Q: A proline sits in an acidic loop of the bacterial toxin YafO, next to a helix, and a nanobody is set against both.

The target, YafO: MGVSVTVHKDVEFHEVAIVYAKLLEHWKRTALLPSVFGRDGQWEHNSRTLDSNIYKLHIRMPDEIPWEKYKPQIDRYSDNYLVYVQHWMDSKSFQVISIMSPKAHELAKTSFLTELERRAEEFHSI

The starting nanobody: QVQLVESGGGLVQAEGSLRLSCLVSGDTFSGAIAGWYRQAPGKQREFVARILTESNIKYADSVRGRFTISKDNSKKTLYLQMGSLQPEDTAVYYCRLLGSSEYWGQGTQVTVSS

Predicted complex (target, then binder):
């Protein structure tokens, strides 16, 4: 046990985010990958989001067809991200800070990454 | 463990109606995203409808206005009321639950004759 996942107050698609936070908690606790979760990574060319421990997880939204179980996680690409943060002091504490949908790749090219950093800092301060 | 059992499928004439039910056994139903998908022979599975709360429902464009999704938390049952059925609605219908984990039902056949 010990894994805790919360949801930031400003998250988009708040009711979906609450459910996906439970799925994220289950995944982190058990390593059983939900079929709506895909490639997990970071913005590797953005040092500020890296320093803030921000992850982008490709997801399928509830009204989309989930990935087949045989498809490896690293190959599951989508244009929706579940953005979450791992706490800097507690490696078992996470927060969902955004659902970027649709056109997540385009949104990630904007100042929205600065908003993600702000939300991450609020989480790190608690 | 959670299990989903669909019922209510069958053969119906065009313009007819059916109500599908999905009984959820286990602890997790309230607060989950519940939905229906369908798969016709030779086609990919497609989204039909999903419900989080009575104020948070989404339908596929092809069924909007004809189908109504609902759930009864006390009976742990998801419903799909299908009206104005057409031959194109012929498919195996699957219920799905996203909660603390994810679950699919076995499917129920709906056949709409012309």
């Amino acid at each position: 046990m010990g894994v805790s996942v919360t949801v930031h107050k400003d998250v988009e698609f708040h009711e979906v985010a609450i459910v996906y936070a439970k799925l994220l908690e289950h995944w982190k606790r058990t390593a059983l990958l939900p079929s709506v979760f895909g490639r997990d990574g970071q913005w590797e060319h953005n040092s500020r989001t890296l320093d803030s421990n921000i992850y982008k997880l490709h997801i399928r939204m509830p009204d989309e067809i989930p990935w087949e179980k045989y498809k490896p996680q690293i190959d599951r690409y989508s244009d929706n991200y579940l953005v979450y943060v791992q706490h800097w002091m507690d490696s078992k504490s996470f927060q969902v800070i955004s659902i970027m949908s649709p056109k997540a790749h385009e949104l990630a090219k904007t100042s929205f990454l600065t908003e993600l950093e702000r939300r991450a800092e609020e989480f790190h301060s608690i | 463990q959670v299990q989903l059992v669909e019922s209510g499928g069958g053969l119906v004439q065009a313009e007819g109606s059916l109500r599908l039910s999905c009984l959820v056994s286990g602890d997790t139903f309230s607060g989950a995203i519940a939905g229906w998908y369908r798969q016709a022979p030779g086609k990919q599975r497609e989204f039909v409808a999903r419900i989080l709360t009575e104020s948070n429902i989404k339908y596929a464009d092809s069924v909007r206005g004809r189908f109504t999704i609902s759930k009864d938390n006390s009976k742990k049952t998801l419903y799909l009321q299908m009206g104005s059925l057409q031959p194109e609605d012929t498919a195996v219908y699957y219920c799905r639950l996203l909660g603390s984990s994810e679950y699919w039902g076995q499917g129920t056949q709906v056949t709409v004759s012309s």

How do they meet?

A: Every structure and binding outcome here is computed, not measured. Numbering runs sequentially along each chain, without an antibody scheme, and substitutions are always in the binder. The target's loop, Pro62 to Pro66, faces binder Tyr37, Phe47, Lys58, Arg96 and Trp104. On the helix, target Glu15 meets binder Leu52 and Asn56, and target Val19 meets binder Ile33. Binder Glu102 reaches another target loop at Pro34 and Ser35. Each mutant is built on, and compared with, the best design so far.

Q: Would I regret ordering Lys58Asp?

A: Probably; predicted binding gets much worse. This CDR2 lysine forms a salt bridge with target Asp63, and aspartate puts like charges together instead. Binder Tyr37 also loses its hydrogen bond to the target's Glu64 backbone.

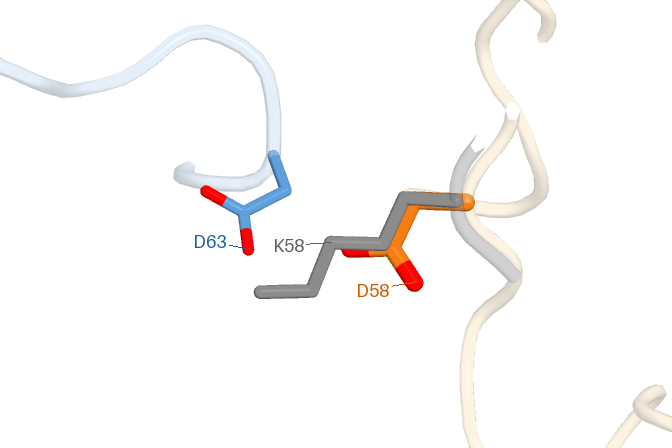
Lys58Asp beside target Asp63, with the old side chain gray, the new one orange and target residues blue. Here and below, any dashes link polar atoms that lie close in one sampled model; the text counts only contacts that most of the models share.

Q: Does Thr53Leu + Gly99Ala hurt binding?

A: Yes, it is predicted to. In CDR2, leucine packs against target Glu15, which threonine only brushes. In CDR3, alanine, like glycine, grazes target Val19, Lys22 and Leu23. Binder Tyr37 loses its bond to Glu64, but this mutant cannot separate the two substitutions.

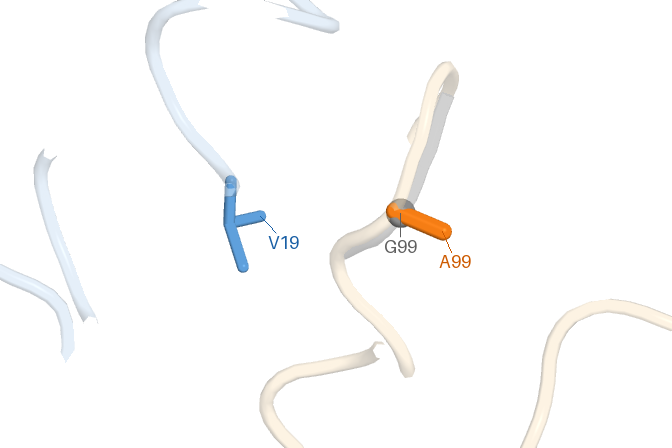
Gly99Ala near target Val19.

Q: What does Leu98Ser do?

A: It greatly weakens predicted binding, leaving no reliable pose. This CDR3 leucine lightly touches target Val19, Tyr20, Leu23 and Pro62, a hydrophobic patch that small, polar serine probably covers poorly.

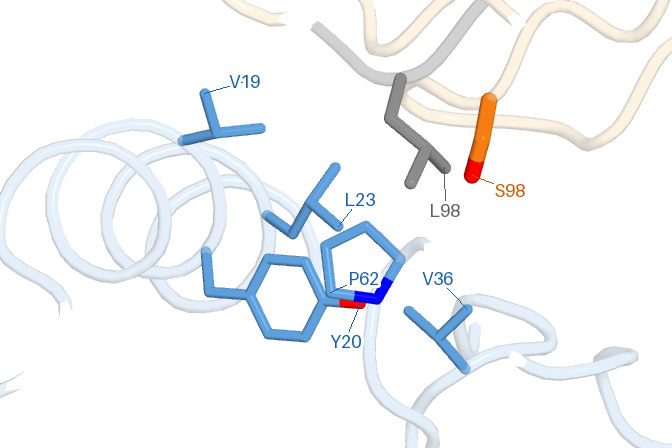
Leu98Ser amid target Val19, Tyr20, Leu23, Val36 and Pro62.

Q: Is Thr53Leu alone enhancing, neutral or detrimental?

A: Detrimental, in the model. Leucine again packs against target Glu15, and binder Gly31 gains a backbone hydrogen bond to target Lys22, but binder Tyr37 loses its bond to Glu64. The larger side chain may shift the pose unfavorably.

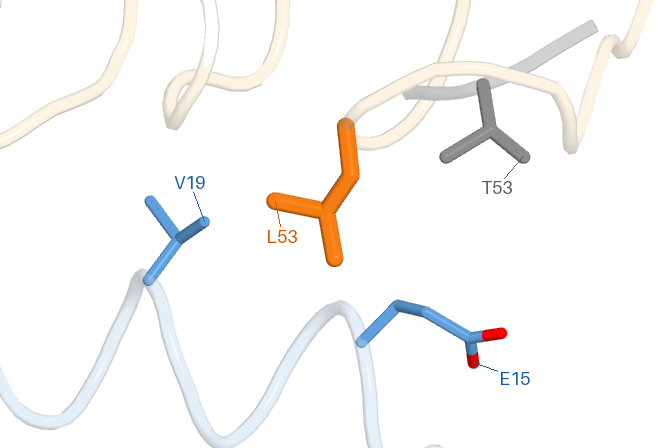
Thr53Leu near target Glu15 and Val19, with the old binder laid onto the new pose.

Q: Any benefit from Leu52Met?

A: None; it is a predicted liability. Both side chains lie against target Glu15 from CDR2, so the contacts don't explain the loss.

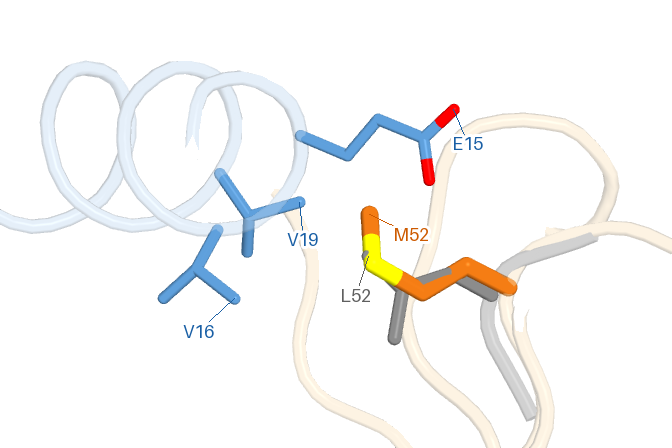
Leu52Met near target Glu15, Val16 and Val19.

Q: Would I regret Gly99Arg?

A: Probably; computed binding gets worse. Where glycine skims the target's helix, arginine brings a positive charge close to Lys22, and the two likely repel.

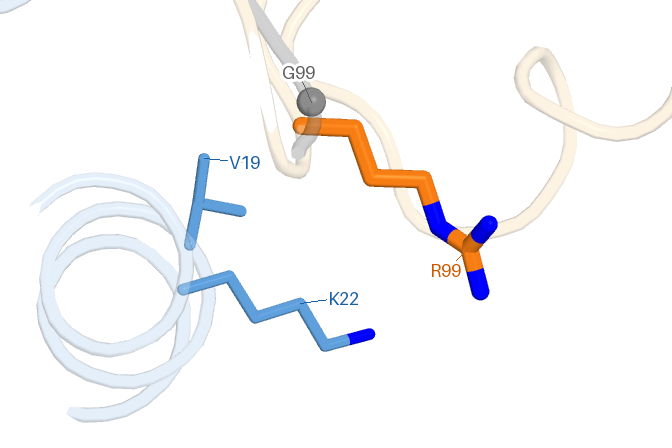
Gly99Arg near target Val19 and Lys22.

Q: Does Glu102Leu hurt?

A: Yes, badly, and no dependable pose is predicted. This CDR3 glutamate packs against target Pro34 and Ser35 and hydrogen-bonds to the serine's backbone and side chain. Leucine's side chain cannot make those bonds.

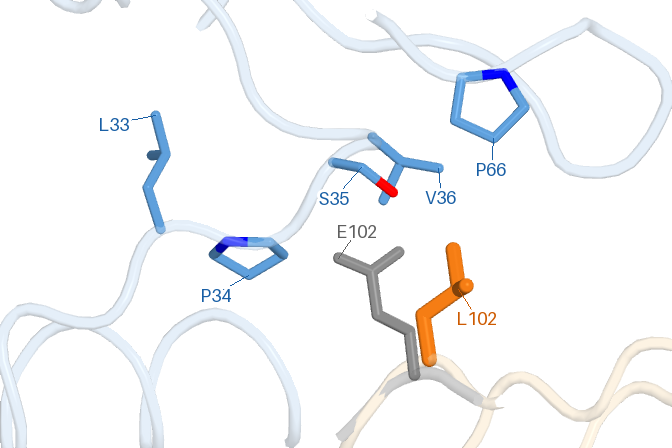
Glu102Leu near target Leu33, Pro34, Ser35, Val36 and Pro66.

Q: What does Ser100Asp do?

A: It strengthens predicted binding and becomes the best design so far. Either residue at this CDR3 position only grazes target Lys22, Leu23 and His26, though aspartate may suit the lysine's charge. Elsewhere, binder Arg96 trades packing on target Pro66 for a hydrogen bond to the Pro62 backbone, and binder Arg50 settles against Pro62. Binder Tyr37 moves from target Ile65 to Pro66, while Glu102 lets go of target Pro34.

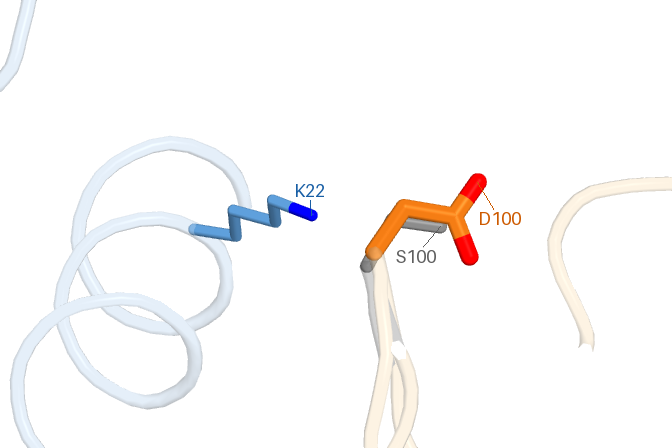
Ser100Asp near target Lys22.

Q: How would you classify Gly99Pro?

A: Severely detrimental in the prediction, with no trustworthy pose. Glycine lies lightly on the target's helix, and proline's ring may forbid the backbone shape CDR3 needs there.

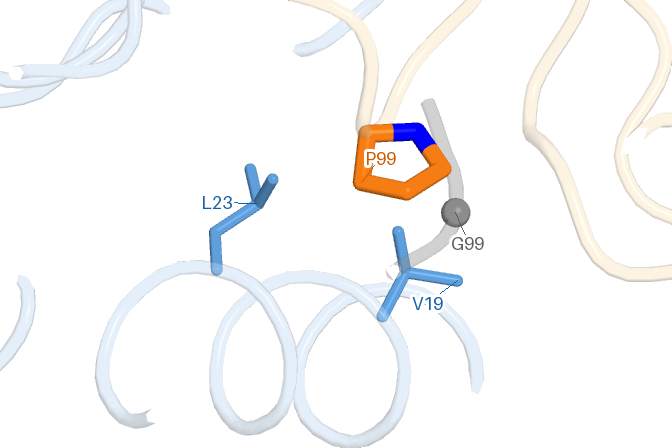
Gly99Pro near target Val19 and Leu23.

Q: Any benefit from Thr53Arg?

A: No, predicted binding falls, although arginine turns a glancing contact with target Glu15 into a salt bridge. Several starting contacts return, while binder Arg96 loses its bond to target Pro62 and binder Leu98 leaves target Tyr20. As with leucine, extra bulk seems to disturb the fit elsewhere.

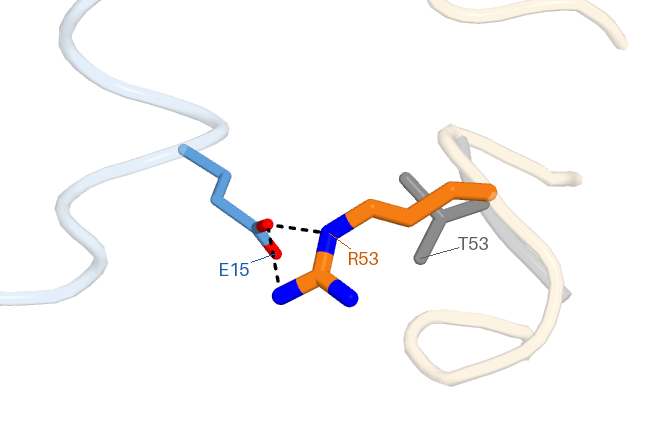
Thr53Arg beside target Glu15.

Q: Would I regret Leu52Ile + Asn56Asp?

A: No, predicted binding improves, and both substitutions join Ser100Asp in the best design so far. Isoleucine packs against target Glu15 as leucine does, while aspartate, also in CDR2, gives up asparagine's hydrogen bond to it. That doesn't explain the gain, and neither substitution can be credited alone.

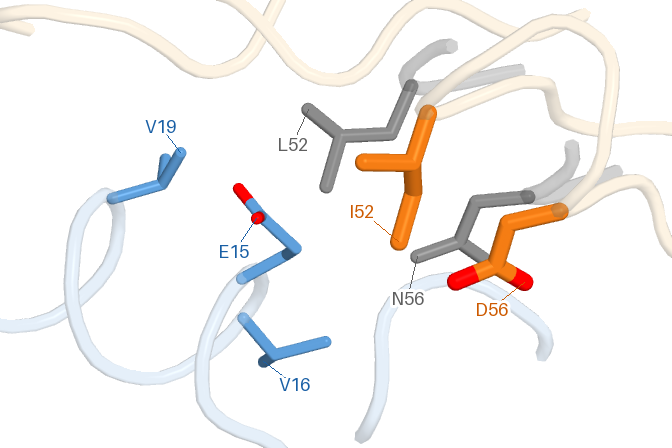
Leu52Ile + Asn56Asp near target Glu15, Val16 and Val19.

Q: Does Leu98Phe hurt?

A: Yes, modelled binding drops sharply. Leucine packs against target Tyr20, whereas the ring meets target Val36 and Pro62. Binder Arg50 loses Pro62, and Tyr37 loses target Glu64 and Pro66, although some starting contacts return. Given the serine result, this spot seems to need both leucine's greasiness and its size.

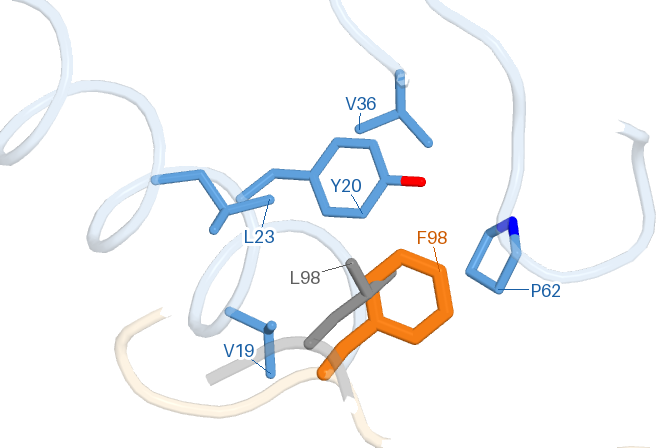
Leu98Phe amid target Val19, Tyr20, Leu23, Val36 and Pro62.

Q: What does Ser101Ala do?

A: It strengthens computed binding and is added to the best design so far. Both residues rest on target His26, but binder Leu98 now also packs against target Leu23, and Glu102 regains target Pro34. Removing the hydroxyl may let CDR3 sit more snugly.

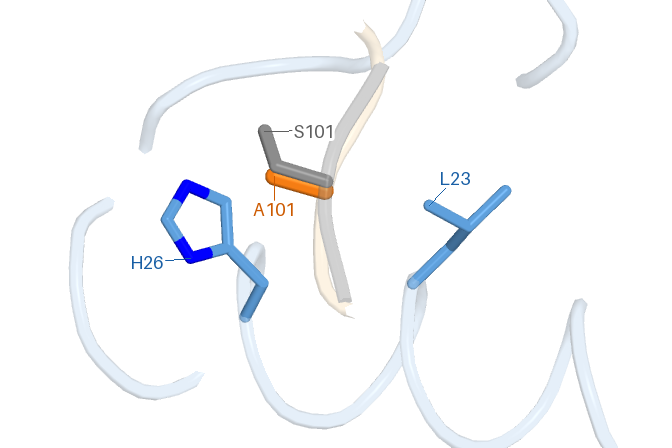
Ser101Ala near target Leu23 and His26.

Q: How would you classify Lys58Arg?

A: Neutral in the model, so lysine stays. Arginine still packs against target Asp63, without the salt bridge. Since aspartate fares so badly here, a long, positive side chain may matter more than that exact pairing.

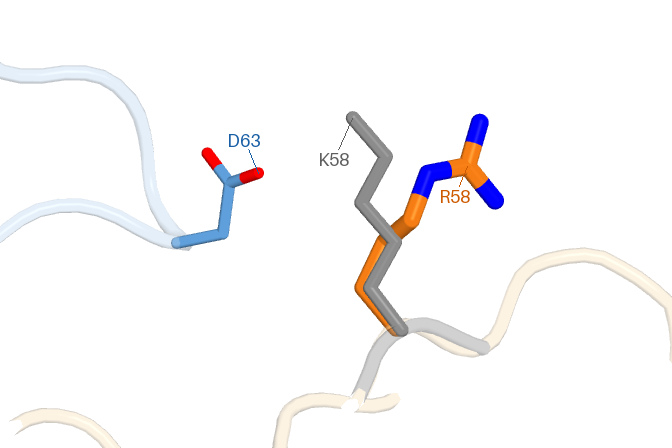
Lys58Arg beside target Asp63.

Q: Any benefit from Arg96Lys?

A: None; it is a large predicted liability. The CDR3 arginine hydrogen-bonds to the target's Pro62 backbone, while lysine merely brushes target Val36 and Pro66. The contacts gained with Ser101Ala vanish too. Charge alone apparently cannot replace arginine's reach and hydrogen-bonding geometry.

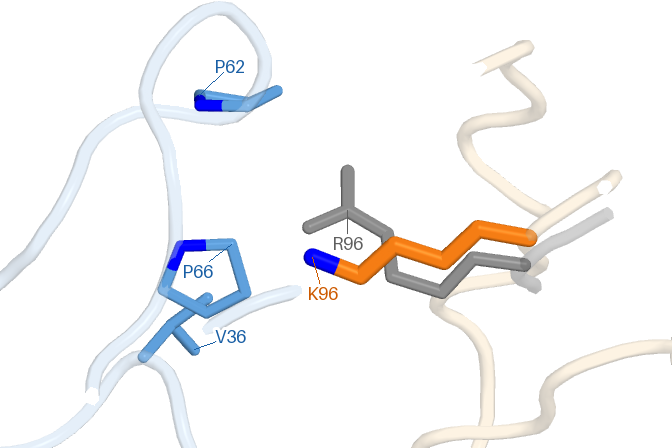
Arg96Lys near target Val36, Pro62 and Pro66.

Q: Would I regret Gly31Met?

A: Not really; predicted binding is about unchanged, and glycine stays. This CDR1 position grazes target Val19, and methionine adds only a faint touch on target Lys22.

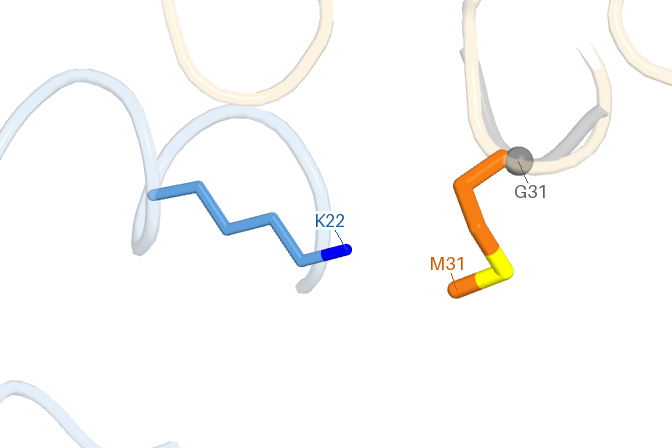
Gly31Met near target Lys22.

Q: Does Glu102Asp hurt?

A: Yes, heavily, in the prediction. Aspartate still hydrogen-bonds to target Ser35, but loses the backbone bond and the packing on Pro34 and Ser35. Binder Tyr37 and Arg50 also lose contacts on the Pro62 loop. Alongside the leucine result, this suggests both length and polarity matter.

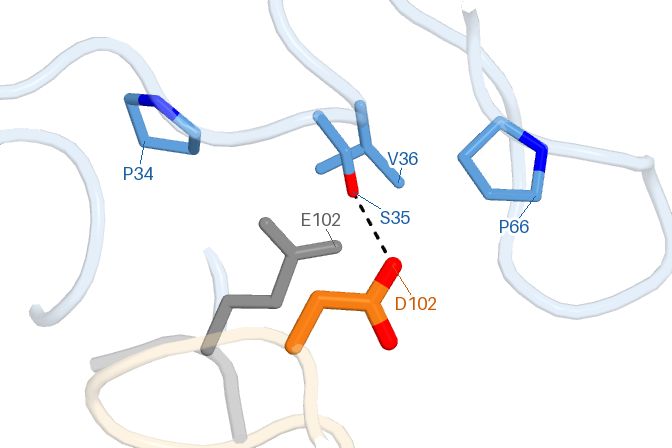
Glu102Asp near target Pro34, Ser35, Val36 and Pro66.

Q: What does Arg50Lys do?

A: It greatly weakens predicted binding. Like the CDR2 arginine, lysine packs against target Pro62 and Asp63, and it adds a salt bridge to Asp63. But binder Lys58 loses that same aspartate and Tyr37 loses its bond to Glu64, so the new bridge seems to displace better interactions.

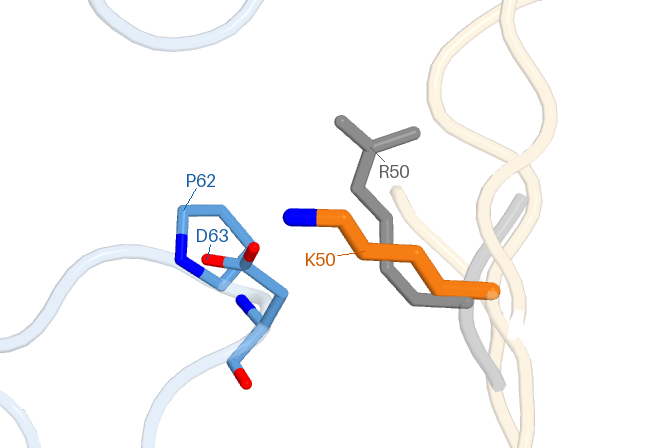
Arg50Lys beside target Pro62 and Asp63.

Q: How would you classify Gly31Arg + Ile52Thr?

A: Strongly detrimental, as computed. Arginine, like glycine, hardly reaches target Val19. Threonine replaces isoleucine's packing against target Glu15 with a hydrogen bond, and binder Glu102 loses target Pro34. Lost packing is a plausible cause, but neither substitution is tested alone.

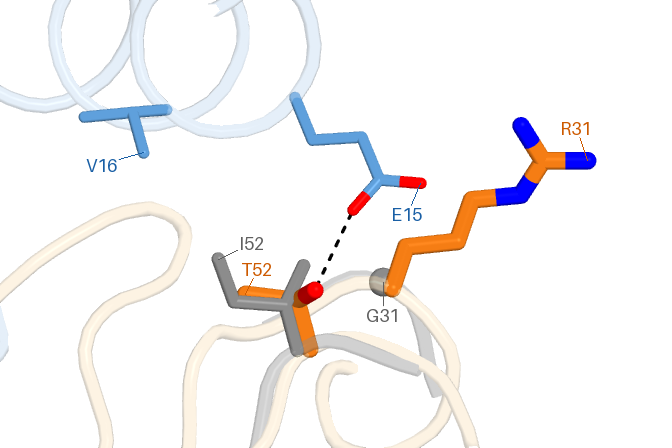
Gly31Arg + Ile52Thr near target Glu15 and Val16.

Q: Which design is best overall?

A: The one with Leu52Ile + Asn56Asp + Ser100Asp + Ser101Ala, predicted to bind far better than the start, with a confidently modelled interface.

Its sequence: QVQLVESGGGLVQAEGSLRLSCLVSGDTFSGAIAGWYRQAPGKQREFVARIITESDIKYADSVRGRFTISKDNSKKTLYLQMGSLQPEDTAVYYCRLLGDAEYWGQGTQVTVSS

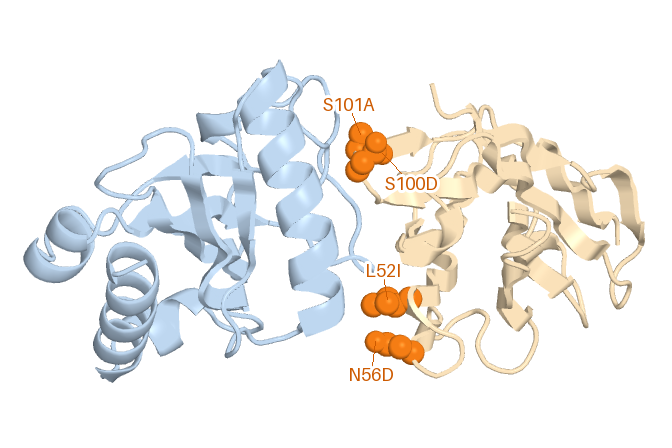
The final complex, target pale blue and binder pale orange, with side chains that differ from the start as orange spheres.

Q: What does this target want from a binder?

A: At the target's Pro62 to Pro66 loop, the predictions favor binder Tyr37 and Arg96 bonding to the backbone, Arg50 packing alongside, and lysine or arginine at 58 facing Asp63. Binder Phe47 and Trp104 add aromatic packing, though neither is varied. Target Ser35 is best served by a full-length glutamate at 102.

Along the target's helix, they favor moderate hydrophobic side chains: binder Ile33 on Val16 and Val19, Leu98 on Tyr20 and Leu23, and Ala101 on His26, with Asp100 near Lys22. Binder Ile52 and Asp56 are favored only as a pair, and Asp56 ends up near the like charge of target Glu15.

They disfavor an acid at binder position 58, lysine at 50 or 96, bulk at 53, methionine at 52, arginine or proline in place of Gly99, and shrinking or enlarging Leu98. A new salt bridge is no predicted gain when it costs the backbone hydrogen bonds to the target's loop.